Replacements in a minibinder against a HotDog ACOT-type protein

The target is a HotDog ACOT-type domain-containing protein from Olsenella, possibly a single domain of it: MLLSRNVAGPHASREAPRPVQPLVTHRFVATGELNHHGTLFGTVMAQWFVEAAFLCAVDTVGDSDSVVFVRLHDMDFVTPVHLGETLRFEAVPLVAGTTSLTVHARARVGERPVTRGFVTFVHVDGQGRPLPHGLRLEPSSDEERSLVREVQSYLGA

The starting minibinder: MSEFEEEFEGREVRARAEPFPNADDEEPYMRISIKIEDYEKMSFEDIFKALDKVFEEFDERIEEKR

Structure prediction before any mutation:
């Protein structure tokens, strides 16, 4: 009797979404990345931002060849960055559609906010056609719920 | 608020840049968005080339707001 119940097994832990840890990348600002005002080129910052988000998307989906960029939603430039500073980028997968994945990313120097935004990628097959990724994401904090509401205003509007 | 449309290798790229000239240090001084209308697969290299072209036109605006 007891053995027959154990054969069925519980499924709750296999279905529960887990909190997602940020993927962290660092960039050191050297002289080659500076404009004539002595701050990091906006184009370099955007490239590093998209790269950080892309790495997060690849880590989440598991294959760099199956993730394509679709949209940079809003990317905020909060403070400029100077020579010798180190940017810390943090990226998390935030919203999963059937084939799409929207990543939230932000960067800071120490505690100073530098940039933040959202990037949408699509999972694709070997022919570049959209392919379901099978992911399920649930926000696990009030901060994450607020970010989901923010990005969904862009996606639903 | 500034916006423009660009073509890159025959693909339409829509970009928007919004300056906030009175922003405090904790608020954005510039906000950008970029959408690729064709949604066809672009290589990572092509994405960065498109970003370079977009920012070349708005480089002055972004740098003036820092």
């Amino acid at each position: 009797m007891l053995l027959s119940r154990n054969v069925a097994g519980p499924h709750a832990s296999r279905e529960a979404p887990r909190p997602v840890q940020p993927l962290v990348t660092h960039r050191f600002v050297a002289t080659g990345e500076l404009n004539h005002h002595g701050t990091l080129f906006g184009t370099v910052m955007a490239q590093w931002f998209v790269e950080a988000a892309f790495l997060c998307a690849v880590d989440t989906v598991g294959d760099s060849d199956s993730v394509v960029f679709v949209r940079l939603h809003d990317m905020d430039f909060v403070t400029p960055v100077h020579l010798g500073e180190t940017l810390r980028f943090e990226a998390v997968p935030l919203v999963a559609g059937t084939t799409s994945l929207t990543v939230h990313a932000r960067a800071r120097v120490g505690e100073r906010p530098v940039t933040r935004g959202f990037v949408t990628f699509v999972h694709v097959d070997g022919q570049g056609r959209p392919l379901p990724h099978g992911l399920r994401l649930e926000p696990s904090s009030d901060e994450e719920r607020s970010l989901v509401r923010e990005v969904q205003s862009y996606l639903g509007a | 608020m500034s916006e423009f449309e660009e073509e890159f290798e025959g693909r339409e790229v829509r970009a928007r840049a919004e300056p906030f000239p009175n922003a405090d240090d904790e608020e954005p001084y510039m906000r950008i968005s970029i959408k690729i209308e064709d949604y066809e697969k672009m290589s990572f290299e092509d994405i960065f080339k498109a970003l370079d072209k977009v920012f070349e036109e708005f480089d002055e605006r972004i740098e003036e707001k820092r």

Every structure and outcome here reflects how a prediction model saw the interface, and none was measured in a lab.

1. The first mutant had phenylalanine in place of binder Tyr29, a strand residue that lay against target Phe77, Val78 and Thr79 and made a backbone hydrogen bond with Phe77. The modelled interaction was essentially unchanged, and the parent sequence was kept. Phenylalanine preserved those contacts and added target Pro80, so the hydroxyl seemed dispensable.

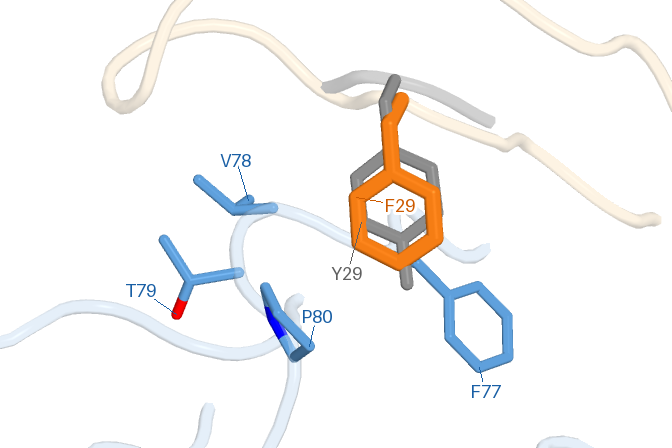
Phenylalanine in place of Tyr29 beside target Phe77 to Pro80, with the old side chain gray, the new one orange and target residues blue. Throughout, dashed lines are the polar contacts of just the one model drawn; the text goes by what most predictions agree on, which may be fewer bonds.

2. The same replacement was combined with phenylalanine in place of Arg31, which formed salt bridges with target Asp74 and Asp76, and leucine in place of Phe48, which rested on target Gln47, Val50 and Glu51. This mutant came out far behind in the prediction, with no reliable placement on the target. Since Phe29 alone had been tolerated, the lost charge pairing or the smaller residue at 48 was probably responsible.

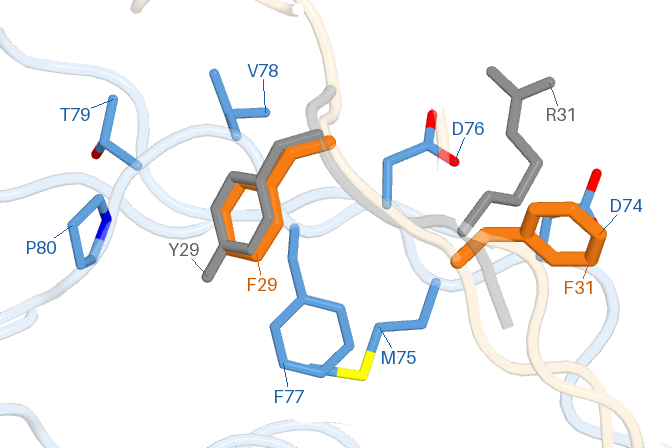
Phenylalanines in place of Tyr29 and Arg31, with target Asp74 to Pro80.

3. Threonine went in place of binder Pro28, a loop residue touching target Asp76. The predicted effect was negative. Threonine still touched Asp76, but binder Ile32 lost its packing against target Leu72 and Met75. Proline's rigidity may have helped position the strand that follows it.

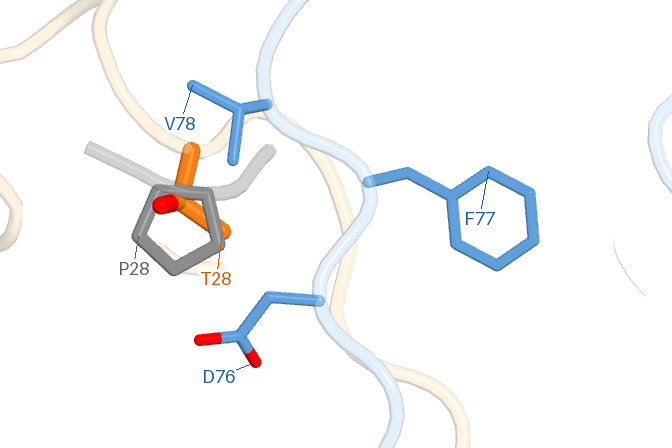
Threonine in place of Pro28, with target Asp76, Phe77 and Val78.

4. Next came aspartate in place of Glu27, which grazed target Val78, phenylalanine in place of Pro28, next to target Asp76, and valine in place of Ile47, which lay on target Phe69. The mutant scored below the parent sequence. Val47 kept its contact, but neither new loop residue held one. Binder Tyr29 lost its backbone bond and Ile32 again left target Leu72 and Met75, consistent with a strand disturbed by removing proline.

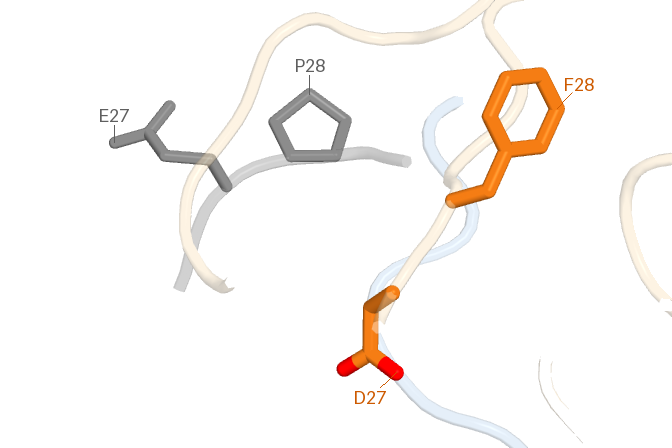
Phenylalanine in place of Pro28 and aspartate in place of Glu27, with the old binder laid onto the new pose.

5. This mutant had leucine in place of Glu26, which brushed target Val78, tryptophan in place of Lys41, which touched target Val68 and hydrogen-bonded to the Asp65 backbone, and tyrosine in place of Ile47, on target Phe69. The modelled interaction got weaker. Leu26 reached target Pro113 and Tyr47 added Val50, but Trp41 lacked the hydrogen bond, and binder Met30, Arg31 and Ile32 each lost a contact. The added bulk may have displaced the strand.

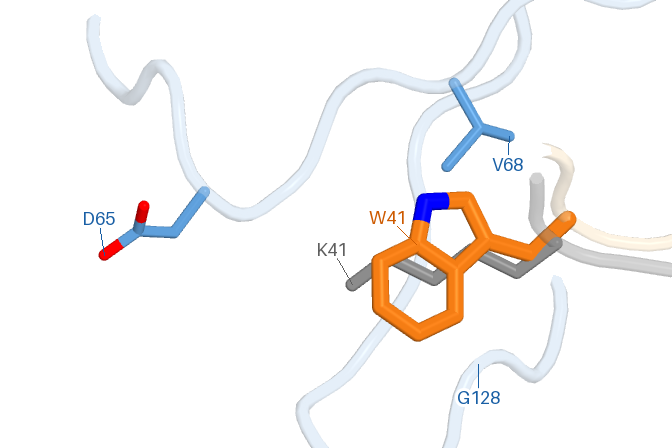
Tryptophan in place of Lys41, with target Asp65, Val68 and Gly128.

6. Aspartate in place of Glu27, near target Val78, was paired with asparagine in place of Asp52, a helix residue hydrogen-bonded to target Gln47. The prediction came out about level, so the parent sequence stayed. Asp27 still skimmed Val78, while Asn52 lost the bond and only grazed target Thr43, suggesting that the bond mattered little here.

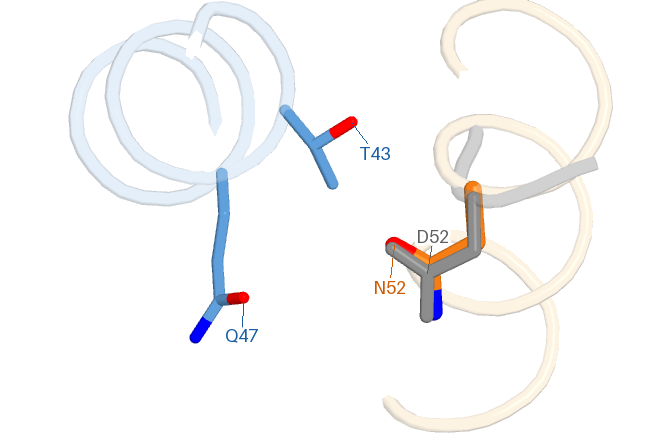
Asparagine in place of Asp52, with target Thr43 and Gln47.

7. In the binder's helix, leucine went in place of Phe44, which lay against target Glu51 and Phe54, and isoleucine in place of Leu51, which hardly reached target Thr43 and Val50. The modelled interaction got stronger, and this mutant became the parent sequence. Leu44 kept only Phe54, and binder Arg31 lost its salt bridge to target Asp74, but Ile51 settled against target Thr43, Ala46, Gln47 and Val50. Its branched shape plausibly fitted that helical surface better, though neither replacement was tested alone.

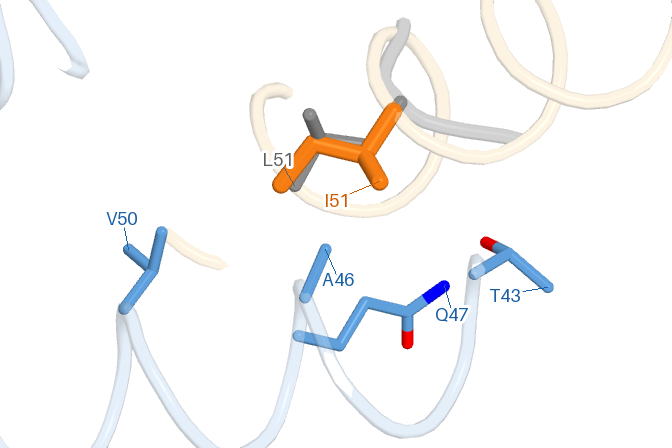
Isoleucine in place of Leu51, with target Thr43, Ala46, Gln47 and Val50.

8. Leucine in place of Asp25, which touched target Thr79, came with asparagine in place of Asp52, now hydrogen-bonded to both target Thr43 and Gln47. The mutant was inferior by the score. Asn52 kept both bonds, but Leu25 found no lasting contact, and binder Ile51 drew away from Thr43 and Gln47. Asparagine had seemed harmless in the earlier parent, which tentatively implicated the loop replacement.

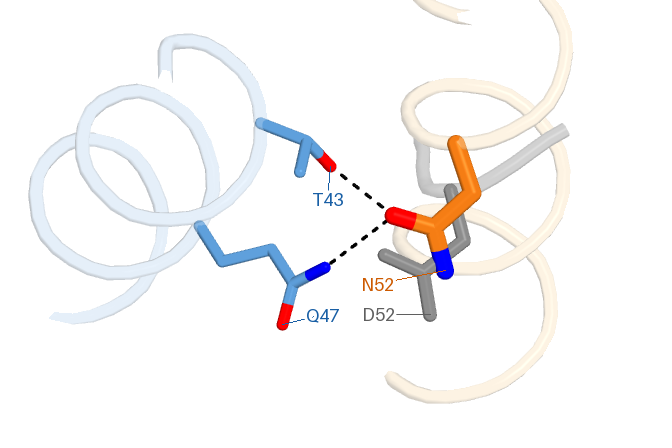
Asparagine in place of Asp52, beside target Thr43 and Gln47.

9. Phenylalanine in place of Tyr29 and isoleucine in place of Met30 altered two residues that packed against target Phe77 and bonded to its backbone. Glutamate also went in place of Asp52, the partner of target Thr43 and Gln47. The predicted effect was negative. Both strand positions kept their contacts, but Glu52 lost its hydrogen bonds, perhaps being too long, and binder Ile32 and Ile51 lost packing. The blame could not be assigned to one replacement.

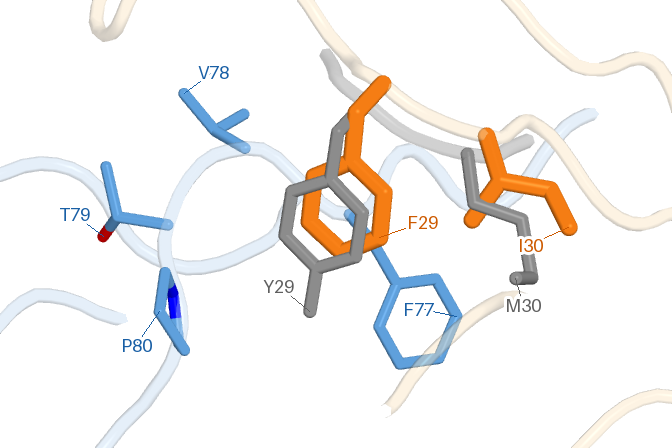
Phenylalanine in place of Tyr29 and isoleucine in place of Met30, with target Phe77 to Pro80.

10. Threonine in place of binder Pro28, beside target Asp76, was tried on the current parent sequence. It came out behind in the prediction. As before, the Asp76 contact survived while binder Ile32 left target Leu72 and Met75, supporting a role for proline in holding the strand.

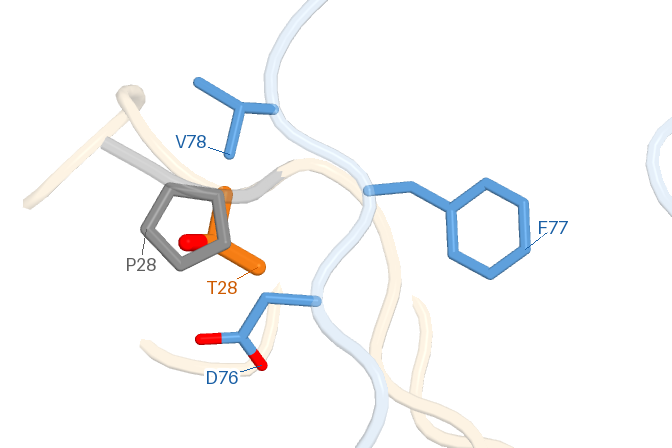
Threonine in place of Pro28, beside target Asp76 to Val78.

11. This mutant had leucine in place of Pro28, at target Asp76, and glutamate in place of Arg31, which touched target Asp74 and formed a salt bridge with Asp76. It scored far below the parent sequence, and no dependable complex emerged. A carboxylate facing two aspartates would likely be repelled, and losing proline may have compounded that.

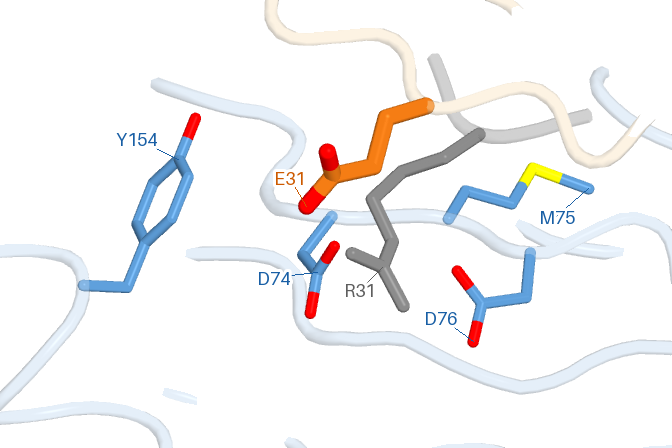
Glutamate in place of Arg31, with target Asp74, Met75, Asp76 and Tyr154.

12. Alanine went in place of Tyr29, which covered target Phe77 to Thr79, and aspartate in place of Glu63, which brushed target His37. The modelled interaction weakened. Ala29 only skimmed Phe77 and Val78 and lacked the backbone bond, Asp63 held no contact, and binder Ile32 and Ile51 lost packing. Given the tolerance for phenylalanine, position 29 probably needed a ring's broad surface.

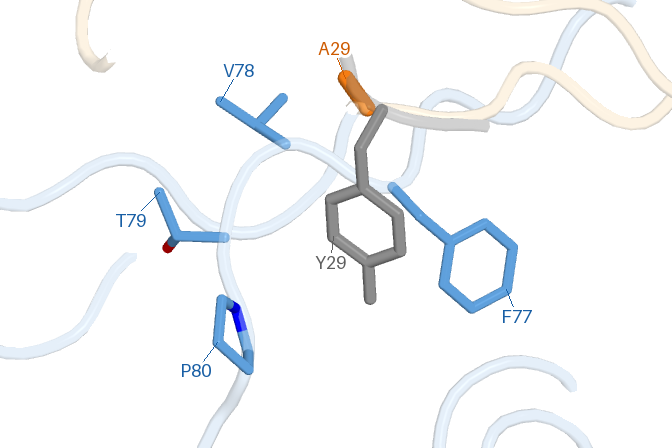
Alanine in place of Tyr29, with target Phe77 to Pro80.

13. Valine went in place of Ile32, which packed against target Leu72, Met75 and Phe77 and made backbone bonds with Asp74 and Met75. With it came serine in place of Lys41 and leucine in place of Met42, which just reached target Gly128 and Val68, respectively. The mutant came out ahead in the prediction and became the parent sequence. Val32 kept only the Phe77 packing and Met75 bond, Ser41 held no contact, and Leu42 still grazed Val68, while binder Glu40 gained target Gly128. These contacts did not readily explain the gain, though valine does suit strands.

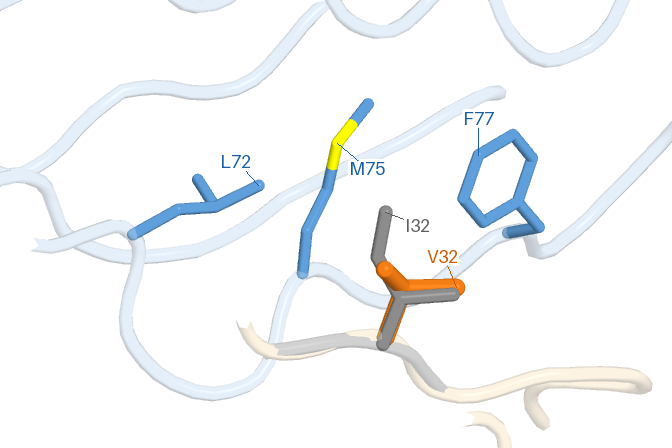
Valine in place of Ile32, with target Leu72, Met75 and Phe77.

14. Valine was put in place of both Glu27, at the fringe of target Val78, and Ile36, which lay on target Phe69 and bonded to the Val70 backbone. The mutant scored below the parent sequence. Both positions kept their contacts, while binder Phe48 traded target Glu51 for Val50 and binder Ile51 gained target Ala46, leaving no clear cause.

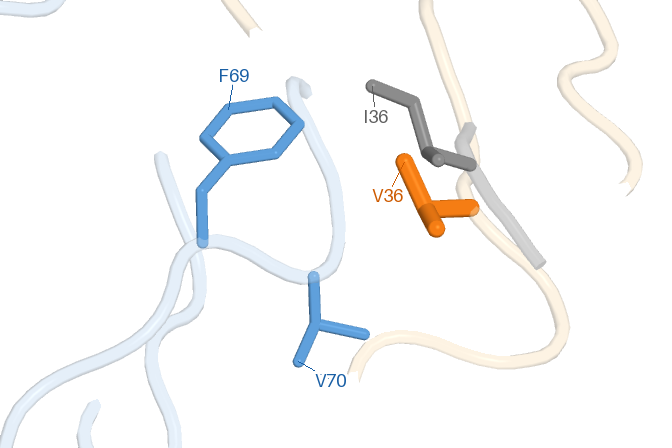
Valine in place of Ile36, with target Phe69 and Val70.

15. Aspartate went in place of Ile34, which met target Leu72 through packing and a backbone bond, and threonine in place of Ile51, which sat on target Thr43, Gln47 and Val50. The predicted effect was strongly negative, and the binder could not be placed with confidence. Both replacements put polar groups at largely nonpolar contacts, and burying aspartate would be especially costly.

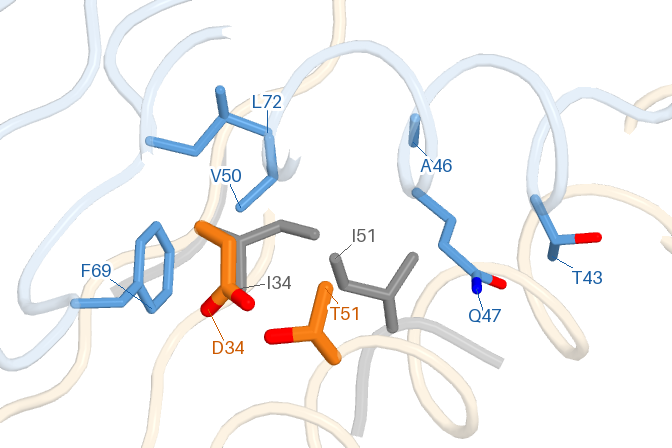
Aspartate in place of Ile34 and threonine in place of Ile51, with target residues including Thr43, Val50, Phe69 and Leu72.

16. Leucine alone went in place of binder Val32, which touched target Phe77 and bonded to the Met75 backbone. It was inferior by the score. Yet Leu32 added target Leu72, binder Arg31 regained its salt bridge to target Asp74, and binder Ile51 gained target Ala46, although binder Glu40 left target Gly128. Extra contacts were not enough, perhaps because β-branched valine and isoleucine support a strand better than leucine does.

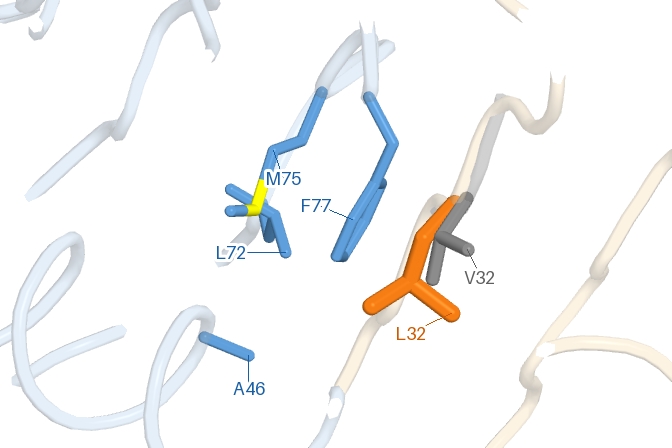
Leucine in place of Val32, with target Ala46, Leu72, Met75 and Phe77.

17. Isoleucine went in place of binder Ala17, a strand residue with no lasting target contact. The modelled interaction got stronger, and the replacement was kept. Ile17 made no steady contact either, but binder Tyr29 gained target Pro80 and binder Ile51 gained target Ala46, while binder Phe55 left target Phe77. The effect was presumably indirect, through a firmer binder sheet or core.

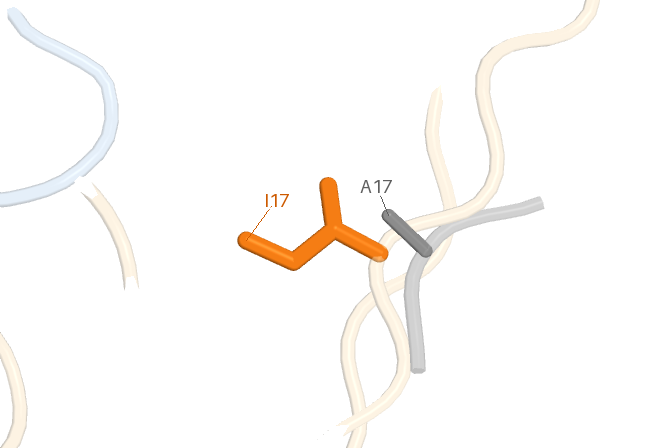
Isoleucine in place of Ala17, with no target residue near enough to draw.

That mutant was the best overall, carrying Ile17, Val32, Ser41, Leu42, Leu44 and Ile51. It scored far above the starting design, with a confidently predicted interface.

Its sequence: MSEFEEEFEGREVRARIEPFPNADDEEPYMRVSIKIEDYESLSLEDIFKAIDKVFEEFDERIEEKR

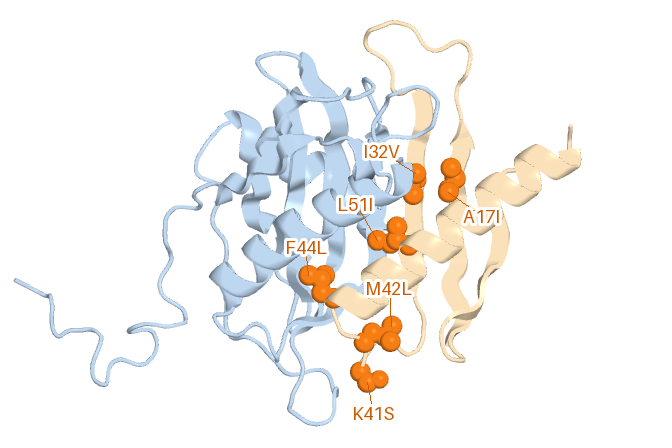
The final complex, with the target pale blue, the binder pale orange and side chains that differ from the start as orange spheres.

The predictions favor a binder strand that pairs through its backbone with target Val70, Leu72, Met75 and Phe77. On the binder, they favor proline at 28 leading into that strand, an aromatic ring at 29 over target Phe77 to Pro80, and arginine at 31 facing target Asp74 and Asp76. Valine suits binder position 32, with isoleucines at 34 and 36 against target Leu72 and Phe69, and isoleucine at 17 appears to help indirectly.

The binder's helix supplies a mostly nonpolar face, with Leu44 on target Phe54, Ile47 on target Phe69, and Phe48, Ile51 and Phe55 along target Gly42 to Glu51. Binder Asp52 adds hydrogen bonds to target Thr43 and Gln47. The predictions argue against replacing binder Pro28 or putting leucine at 32. Less firmly, since these replacements came in combinations, they also argue against removing the ring at 29 or the positive charge at 31, and against polar residues at 34 and 51.